# Fitting a nanobody to a surface of carboxylates and loops

A carboxylate is well served by water, so a binder that covers one must offer hydrogen bonds or a positive charge in return. This site, on a putative restriction endonuclease domain-containing protein from Streptomycetaceae, mixes acidic side chains and exposed backbone with nonpolar patches of proline, alanine and phenylalanine. The binder, a nanobody (VHH), has to satisfy both kinds of surface at once.

All structures and changes in binding here come from a computer prediction of the interface, with nothing measured at the bench.

Target sequence: MTIMSVAETRIDDHEGPWTVEDVLALPEHPARARFEVVDGVLMMSPAPSLAHQTVAYELHKQLEDSLERSGAPFVAAETVNVRTESRLFIPDIAVMDHSAVEWDTLIVPLEAMVLLVEIVSPRNQSMDRILKPALYAQAKVPAYWRVELQPDLHVVAHELATDTYREVATITGKQAVEVAGEFTVDLDVPALRGRLARGGRP

Starting nanobody: QVQLQESGGGLVQAGGSLRLSCTTSGFTNSNYALSWFRQAPGEEREFVGRILAKSGYTRYADSVKGRFTISRDNAKNTFYLQMNSLKTEDTAVYYCAANNFVGFRKYWGQGTQVTVSS

Modelled complex:
């Protein structure tokens, strides 16, 4: 006899295509798996590692510091629900038009995004490298960054070219990176390890 | 009910200019994105550009960047696509579309033909 969480039971009992509303109504998974939906198909991702979470937090800080300095009308957030009519994503970091959000906003439209960031995990490599960037490009999100944790920490920056993303830079050190002609990020890749770097320094 | 209607299409010589209009009705606020798409015969619909109604933030396809501009006339509930330096490959049916940020529904106009002659 298999013991299942409430979320797993609801998933097993579900009939027909998944809507965004169906996924948003799912109870919290006890292992904190994340639920996304693409055109009726439920996607489940495991909780991120400590390294993943640390890099996300540190990158979020660098993005916000850069946005504040420039005065650009965008805001960064971690793990926010981003949706269209039939799709729901939880990108690791979203940079979005400030006018599309308010204090009590729970769900943000994909069309308001300027940059989406995915930090590649061992279990979701195809999703982060292939599926999500293809879907984000279809939605005309201007920029997409992929963060690779292995073998060495680096950031691959992409910009939208017609229907696909074009790689515009691979960053391993300190570098100013322009995002879609809208703002500049003072990116420090070694610093993304935060306090997990031995001795508190990369 | 949200409705979109394009107008302003026609025949124009290469190198010329044309302005398309998208008249909107049924929106209760500015929480939506308005996009222009185009479709040439036998081809898939191609993204041209988008404006966020509230902020005015715009973005464009590489193929039209620098030549096309999206704007809004706040008083007339109308969005414009100004097309300059037109090329024969710009020949298509042009559509406006809106994504409502409250209900997350997508709405489409009927389309307007643009023909660029050499």
């Amino acid at each position: 006899m298999t013991i299942m969480s409430v979320a797993e039971t609801r998933i097993d009992d579900h009939e027909g295509p998944w809507t965004v509303e169906d996924v948003l109504a799912l109870p919290e998974h006890p292992a904190r798996a994340r639920f996304e939906v693409v055109d009726g198909v439920l996607m489940m991702s495991p909780a991120p590692s400590l390294a993943h979470q640390t890099v996300a937090y540190e990158l979020h800080k660098q993005l916000e510091d850069s946005l504040e300095r420039s005065g650009a009308p965008f805001v960064a957030a971690e793990t926010v629900n981003v949706r269209t009519e039939s799709r729901l994503f939880i990108p690791d970091i979203a940079v979005m038009d400030h006018s599309a959000v308010e204090w009590d906003t729970l769900i943000v439209p994909l069309e308001a995004m300027v940059l989406l960031v995915e930090i590649v995990s061992p279990r979701n490599q195809s999703m982060d490298r292939i599926l999500k960037p293809a879907l984000y490009a279809q939605a005309k999100v201007p920029a997409y960054w992929r963060v690779e944790l292995q073998p060495d920490l680096h950031v691959v920056a992409h910009e939208l070219a017609t229907d696909t993303y074009r790689e515009v830079a691979t960053i391993t050190g300190k570098q100013a990176v322009e995002v879609a002609g809208e703002f500049t990020v003072d990116l420090d890749v070694p610093a993304l390890r935060g306090r997990l770097a031995r001795g508190g320094r990369p | 009910q949200v409705q979109l209607q394009e107008s302003g299409g026609g025949l124009v010589q290469a190198g010329g200019s044309l302005r398309l209009s998208c008249t909107t009705s049924g929106f209760t606020n500015s929480n939506y994105a308005l996009s222009w798409f185009r479709q040439a015969p036998g081809e898939e619909r191609e993204f041209v550009g988008r404006i966020l109604a509230k902020s005015g933030y715009t973005r464009y396809a590489d193929s039209v960047k620098g030549r096309f501009t999206i704007s809004r006339d706040n008083a007339k509930n109308t969005f414009y696509l100004q097309m300059n330096s037109l090329k024969t490959e710009d020949t298509a049916v042009y559509y406006c579309a809106a994504n409502n940020f409250v209900g997350f529904r997508k709405y489409w106009g009927q389309g307007t033909q643009v023909t660029v002659s050499s």

Residues are numbered sequentially along each chain, not by an antibody scheme. In the starting model, target Glu111 is surrounded by binder Arg50 and Arg59 from the CDR2 loop and Asn99 and Phe101 from CDR3. Binder Leu52 and Ser55 meet target Asp97, while the nanobody's framework Phe47 rests against target Lys140. Each design is built on the current lead, the best so far, and compared with it.

## Design 1: p.Lys54His, p.Thr58Asn, p.Phe104Tyr, p.Lys106Val

Computed binding goes down sharply. In the current lead's CDR3, Phe104 lies against target Arg83 and Pro109, and binder Lys106 grazes target Glu85. Tyrosine adds a hydroxyl that needs a partner, while valine removes a charge suited to an acidic neighbour. Either could matter, but the variant cannot be placed reliably, so its contacts are unknown.

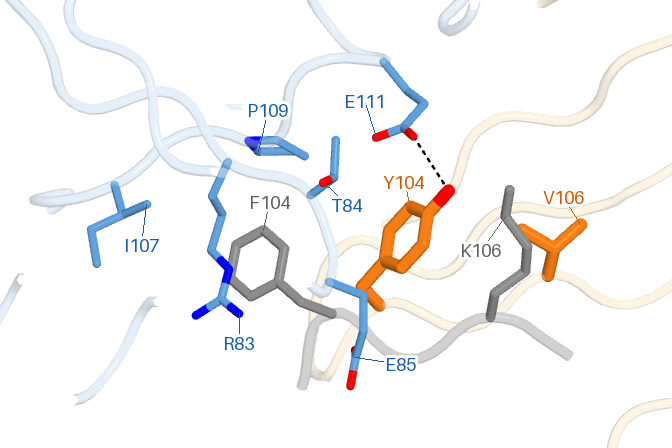
Swaps p.Phe104Tyr and p.Lys106Val, with old side chains in gray and new in orange, beside target Arg83, Glu85 and Pro109 in blue. In every panel, a dashed line is a polar contact in that particular model; the description keeps to bonds found in a majority of the models.

## Design 2: p.Ala33Ser, p.Lys54Gly, p.Asn99Ala, p.Val102Ile

This set is predicted to be very harmful. Alanine cannot make the side-chain hydrogen bond that binder Asn99 offers target Glu111, and glycine removes the Lys54 side chain that leans on target Ser99. Binder Ala33 and Val102 make little or no contact. Without a dependable new pose, the cause stays open.

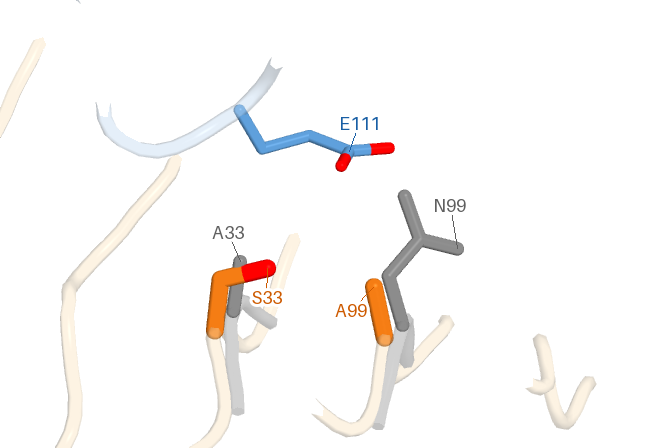
Swaps p.Asn99Ala and p.Ala33Ser beside target Glu111.

## Design 3: p.Asn31Tyr, p.Arg50His, p.Ser55Gly, p.Phe104Leu

The result is a steep fall in computed binding. In CDR2, Arg50 hydrogen-bonds to the backbone of target Ala139, and Ser55 to target Asp97. Histidine has less reach, glycine has no hydroxyl, and leucine gives up the flat ring at binder position 104. These losses may add up.

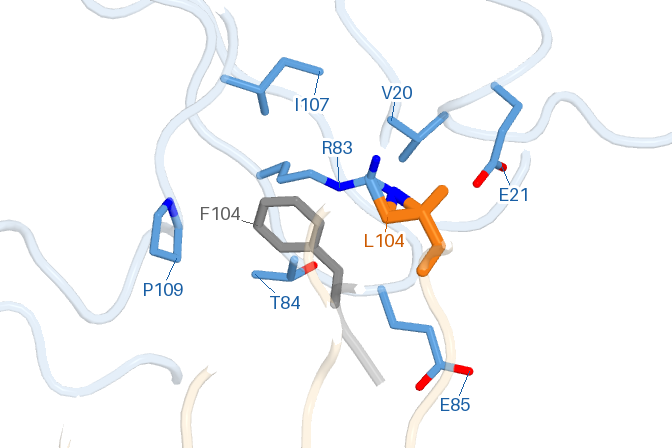
Swap p.Phe104Leu near target Arg83, Ile107 and Pro109.

## Design 4: p.Ala33Ser, p.Leu52Phe, p.Lys54Gly, p.Lys106Asp

Computed binding drops far below the current lead's. Binder Leu52, in CDR2, fits against target Asp97 and Ala112, where a phenyl ring may be too bulky. Aspartate at binder position 106 could also repel target Glu85. Both ideas are inferences from the old pose, as no reliable new one emerges.

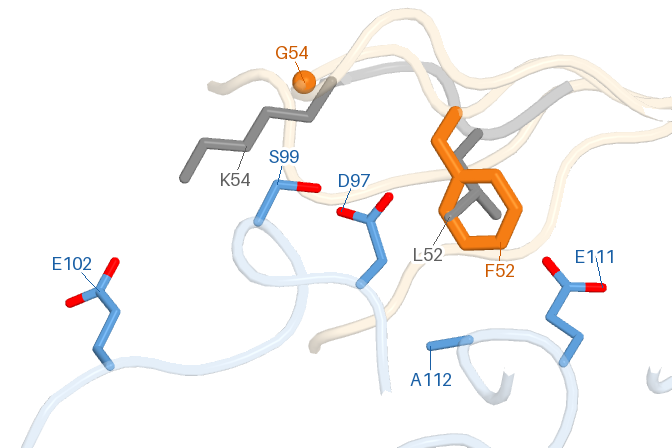
Swaps p.Leu52Phe and p.Lys54Gly near target Asp97, Ser99 and Ala112.

## Design 5: p.Tyr57Lys, p.Asn99Gly, p.Phe104Asn, p.Lys106Glu

Together these swaps are predicted to do severe harm. Binder Tyr57, in CDR2, rests on target Phe74 and Glu182 and hydrogen-bonds to the latter. Lysine might pair with that acid but cannot replace the ring. CDR3 also loses a ring and gains a negative charge, so blame may be shared.

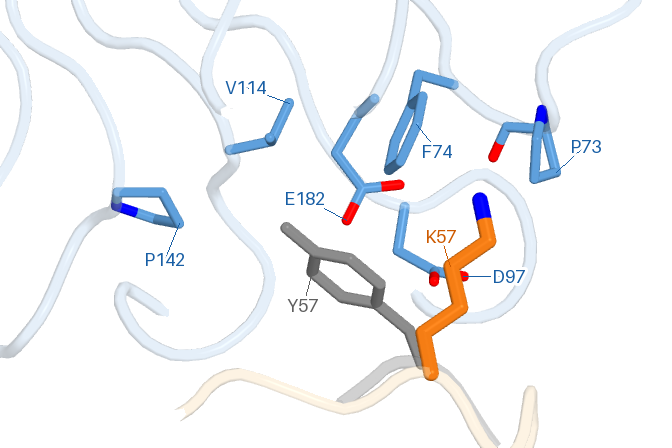
Swap p.Tyr57Lys, laid onto the earlier pose, with target Phe74 and Glu182.

## Design 6: p.Ala33Ser, p.Leu52Phe, p.Lys54Gly, p.Arg105Lys

Computed binding goes down, though less steeply than in design 4. Unlike that design, this one keeps binder Lys106 and changes Arg105, which brushes target Glu85, to another positive residue. The milder loss suggests that positive charge suits this end of CDR3, although the pose remains uncertain.

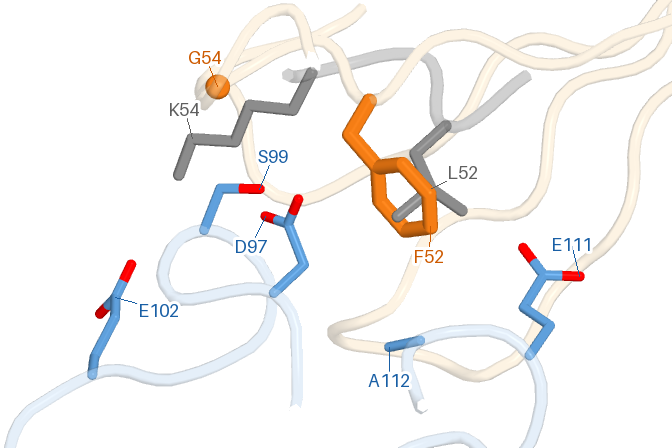
Target Asp97, Ser99 and Ala112 around p.Leu52Phe and p.Lys54Gly.

## Design 7: p.Ser55Tyr, p.Arg59Phe, p.Phe101Tyr, p.Phe104Asp

A large loss of computed binding follows. Binder Arg59 hydrogen-bonds to the target backbone at Glu111, Met113 and Lys140, which a phenylalanine side chain cannot do. Tyrosine may crowd the space of binder Ser55, and both CDR3 rings that cover target Pro109 are altered, one becoming an acid.

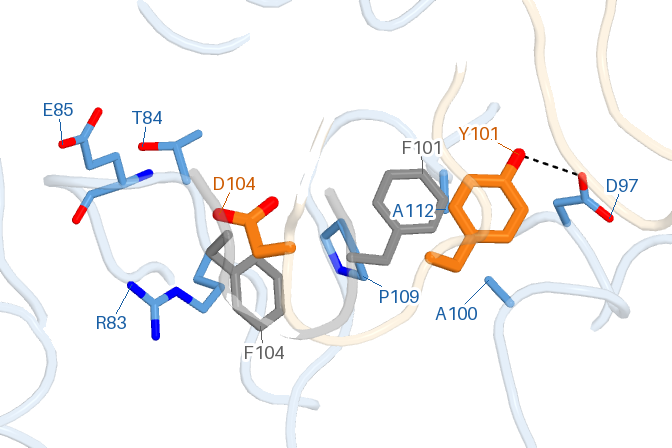
Swaps p.Phe101Tyr and p.Phe104Asp with target Arg83, Ala100 and Pro109.

## Design 8: p.Leu52Ile, p.Tyr57Glu, p.Arg59Lys, p.Phe104Arg

The combination is predicted to be strongly harmful. On the old pose, binder Glu57 would face target Glu182 and binder Arg104 would face target Arg83. Trading ring contacts for like-charge neighbours is a plausible cause, and it obscures any effect of the gentler CDR2 swaps at 52 and 59.

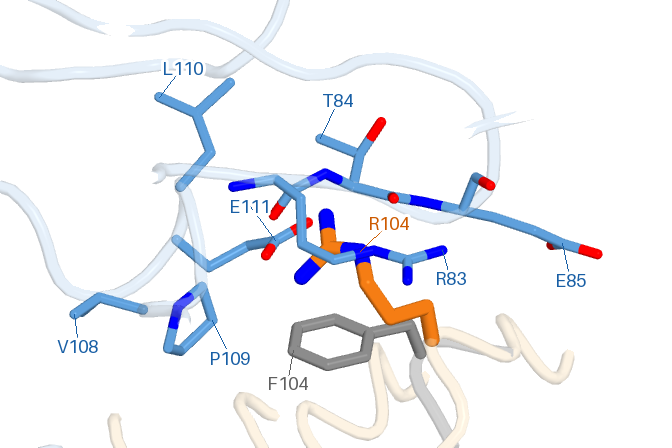
Swap p.Phe104Arg, overlaid on the earlier pose, with target Arg83, Glu85 and Pro109.

## Design 9: p.Leu52Phe, p.Asn99Tyr, p.Asn100Asp, p.Arg105Lys

Here computed binding falls a long way. Large rings replace binder Leu52, beside target Asp97, and binder Asn99, beside target Glu111, possibly overfilling the interface. Binder Asn100 has no lasting target contact, so the contacts say little about its swap.

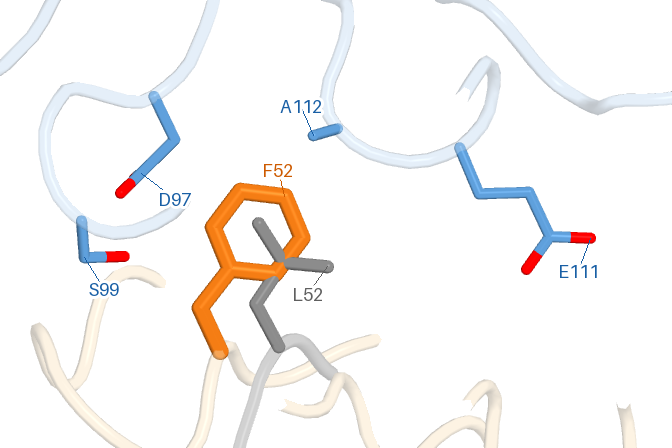
Swap p.Leu52Phe beside target Asp97, Glu111 and Ala112.

## Design 10: p.Leu52Phe, p.Lys54Gly, p.Asn99Tyr, p.Arg105Lys

Predicted harm is again severe. Compared with design 9, binder Asn100 stays and Lys54 loses its side chain next to target Ser99. The added aspartate is therefore not needed for a large loss, which turns suspicion toward the shared rings at binder positions 52 and 99.

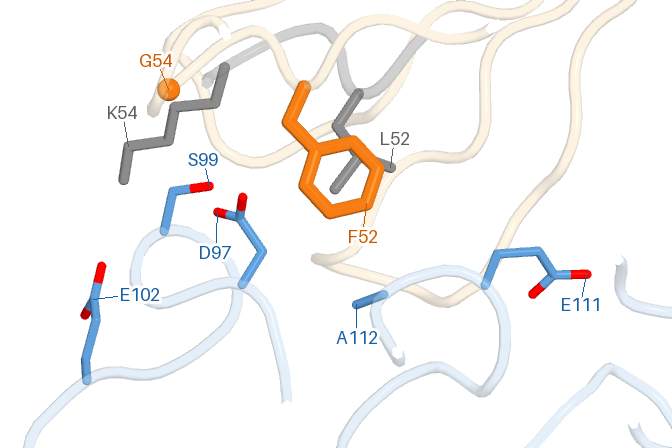
Swaps p.Leu52Phe and p.Lys54Gly with target Asp97, Ser99 and Glu111.

## Design 11: p.Arg50Lys, p.Ser55Pro, p.Tyr57Val, p.Phe104Met

These swaps send computed binding far down. Proline and valine remove the CDR2 hydroxyls that serve target Asp97 and Glu182, and proline also constrains the loop. Lysine and methionine keep charge and nonpolar character respectively, but neither keeps the original flat group. No swap can be singled out.

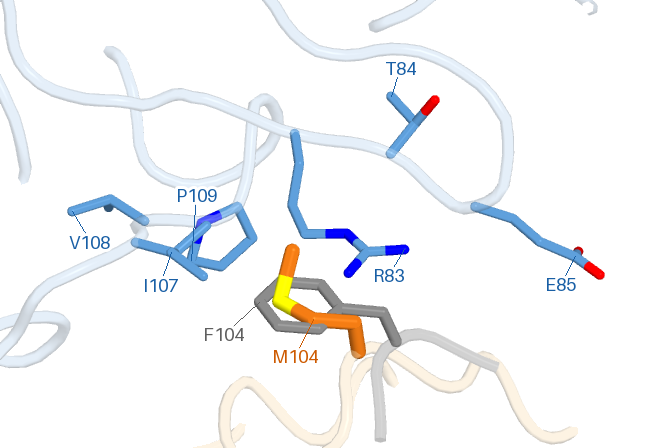
Swap p.Phe104Met near target Arg83, Val108 and Pro109.

## Design 12: p.Leu52Phe, p.Lys54Gly, p.Asn100Asp, p.Arg105Lys

Computed binding declines heavily. Binder Asn99 is intact this time, so tyrosine there cannot explain the loss. Every design carrying Phe52 has fared worse, consistent with crowding against target Asp97 and Ala112, though that swap never appears alone.

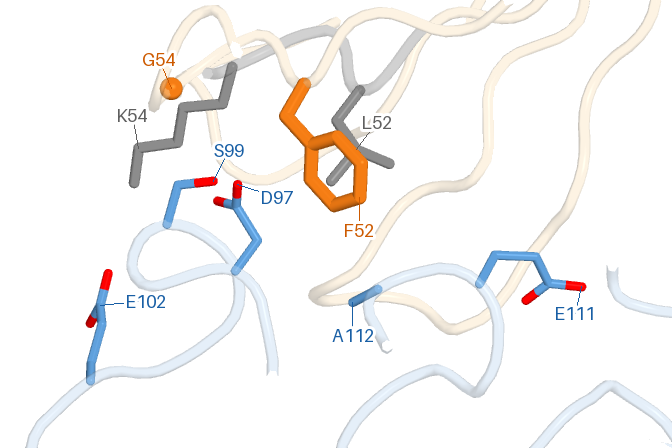
A view of p.Leu52Phe and p.Lys54Gly with target Asp97, Ser99 and Glu102.

## Design 13: p.Leu52Val, p.Ser55Gly, p.Asn99Gly, p.Phe104Asn

This group is predicted to be highly harmful. Every side chain shrinks, removing hydrogen-bond partners for target Asp97 and Glu111 and the ring over target Pro109. The glycines may also loosen CDR2 and CDR3, and the nanobody finds no convincing position on the target.

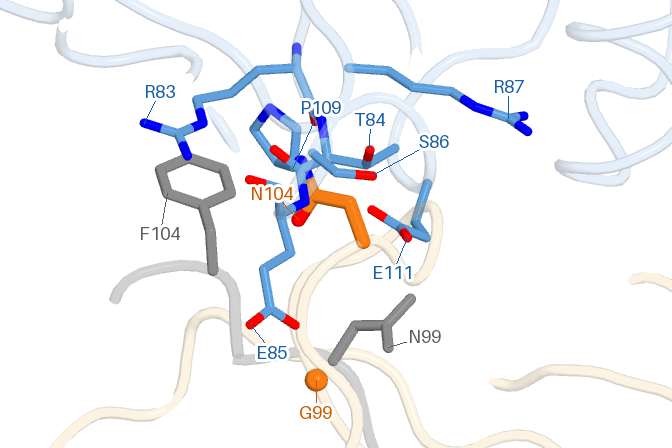
Swaps p.Phe104Asn and p.Asn99Gly, laid onto the earlier pose, with target Arg83, Pro109 and Glu111.

## Design 14: p.Lys54Thr, p.Ser55Thr, p.Arg59Lys, p.Phe104Thr

Computed binding ends up much lower. Lysine preserves the charge of binder Arg59 but lacks its broad guanidinium group, which suits the target's backbone carbonyls. Threonine adds branching at 54 and 55 in CDR2 and probably covers less of target Pro109 than binder Phe104 does.

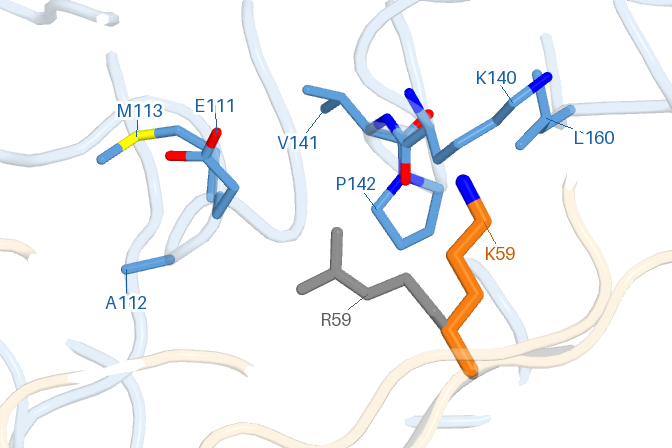
Swap p.Arg59Lys, overlaid on the earlier pose, with target Glu111, Met113 and Lys140.

## Design 15: p.Leu34Ile, p.Asn99Tyr, p.Asn100Asp, p.Arg105Lys

The prediction is a large drop in binding. Of the binder residues replaced, only Asn99 has a substantial contact, with target Glu111. Since binder Leu52 is unchanged, tyrosine at 99 becomes a stronger suspect, although the CDR1 swap at 34 could act indirectly. The starting nanobody remains the current lead.

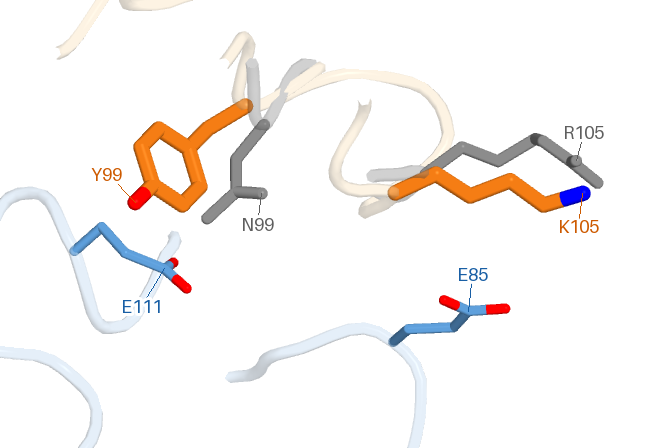
Swaps p.Asn99Tyr and p.Arg105Lys with target Glu85 and Glu111.

## Design 16: p.Asn31Lys, p.Leu52Ile, p.Asn99Ala, p.Arg105Lys

Computed binding goes up, and all four swaps carry forward into the current lead. In CDR1, Asn31 only grazes target Ser99, whereas the longer, positive Lys31 forms a salt bridge with target Glu102. In CDR3, Lys105 turns a faint contact with target Glu85 into a salt bridge.

Binder Ile52 stays against target Asp97 but leaves Ala112. Binder Ala99 still touches target Glu111 without the hydrogen bond, and binder Phe101 shifts from target Glu111 to Ala100. The new charge pairs plausibly outweigh the lost contacts, and the Asn99 hydrogen bond appears dispensable in this setting.

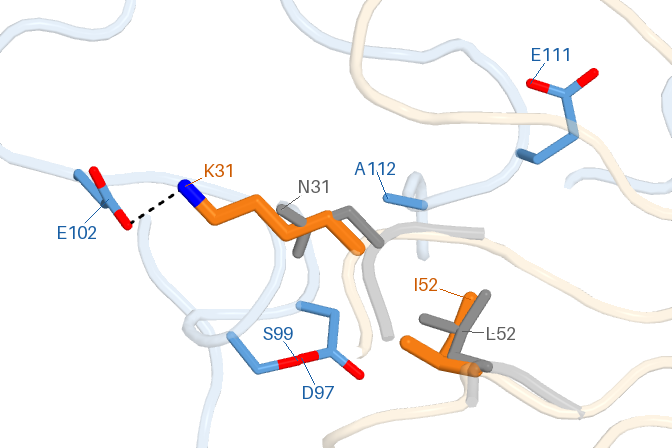
Swaps p.Leu52Ile and p.Asn31Lys with target Asp97, Ser99 and Glu102.

## Design 17: p.Tyr32Phe, p.Ala33Ser, p.Lys54Gly, p.Asn100Asp

These swaps are predicted to be helpful, and all join the current lead. In CDR1, Ser33 offers a hydrogen bond to target Glu111, which alanine only skims. Gly54 in CDR2 gives up most of its predecessor's contact with target Ser99, but binder Lys31 and Ser55 gain backbone-mediated hydrogen bonds to that residue, perhaps because glycine lets the loops settle closer. Binder Arg50 also gains a salt bridge with target Glu111.

Binder positions 32 and 100 have no persistent contact before or after, leaving their contribution unexplained. The swaps at 33 and 54 also occur in designs 2, 4 and 6, so those losses may reflect the accompanying swaps or the older background.

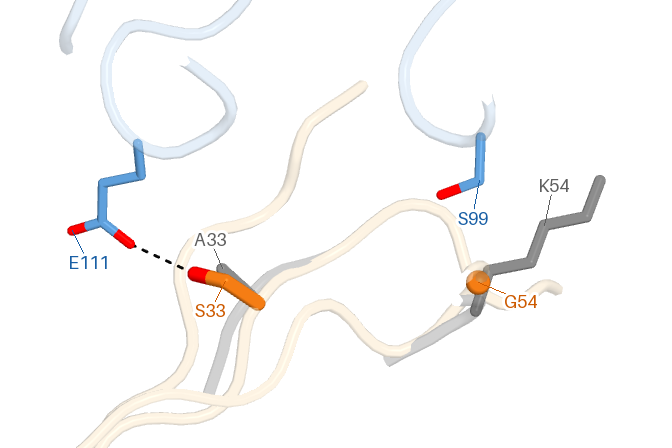
Swaps p.Lys54Gly and p.Ala33Ser with target Ser99 and Glu111.

## Design 18: p.Arg50Gln, p.Tyr57Asn, p.Arg59Met, p.Phe101Val

Computed binding goes down steeply, and the swaps are dropped. Glutamine cannot keep binder Arg50's salt bridge with target Glu111, nor methionine Arg59's hydrogen bond to its backbone. The rings against target Phe74 and Ala100 also go. Any of these losses could contribute, and the new pose is too uncertain to separate them.

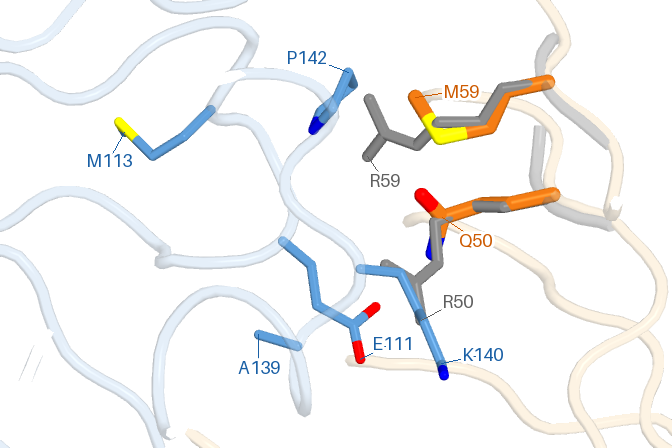
Swaps p.Arg59Met and p.Arg50Gln, laid onto the earlier pose, with target Glu111, Ala139 and Pro142.

## The resulting nanobody

Design 17 is the best overall, with a confidently modelled interface and computed binding far above the start. It carries p.Asn31Lys, p.Tyr32Phe, p.Ala33Ser, p.Leu52Ile, p.Lys54Gly, p.Asn99Ala, p.Asn100Asp and p.Arg105Lys. In its model, binder Lys106 forms a salt bridge with target Glu111, while the pairing of binder Lys105 with target Glu85 is no longer among the main contacts.

Final sequence: QVQLQESGGGLVQAGGSLRLSCTTSGFTNSKFSLSWFRQAPGEEREFVGRIIAGSGYTRYADSVKGRFTISRDNAKNTFYLQMNSLKTEDTAVYYCAAADFVGFKKYWGQGTQVTVSS

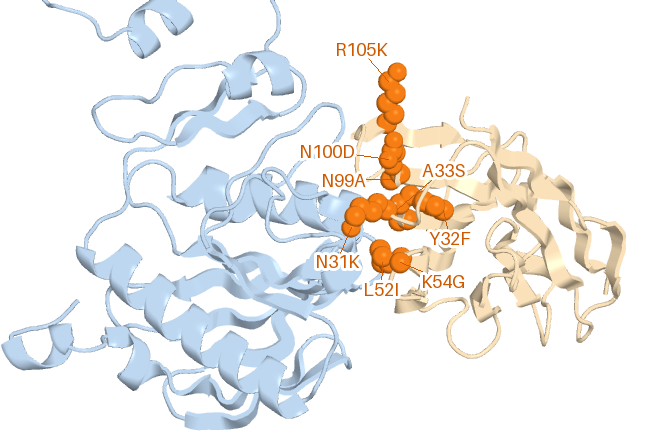
The whole final complex, with the target pale blue, the binder pale orange and side chains that differ from the start as orange spheres.

## What this target wants from a binder

The predictions favor positive charges and hydrogen-bond donors facing the target's acids. Target Glu111 is central, engaged by binder Ser33, Arg50 and Lys106, with Arg59 holding its backbone. Binder Lys31 pairs with target Glu102, and the hydroxyls of binder Ser55 and Tyr57 serve target Asp97 and Glu182.

They also favor keeping aromatic rings on the nonpolar surfaces: binder Tyr57 on target Phe74, binder Phe101 and Phe104 around target Pro109, and binder Phe47 along target Lys140. Between these anchors, the binder does best with small or aliphatic residues, namely Ile52, Gly54 and Ala99.

The predictions disfavor designs with rings at binder positions 52 or 99, an acid at 106, or replacements for Arg50, Ser55, Tyr57, Arg59, Phe101 or Phe104, even similar ones. Because every swap comes in a group, these preferences describe combinations, and the share of each residue remains an inference.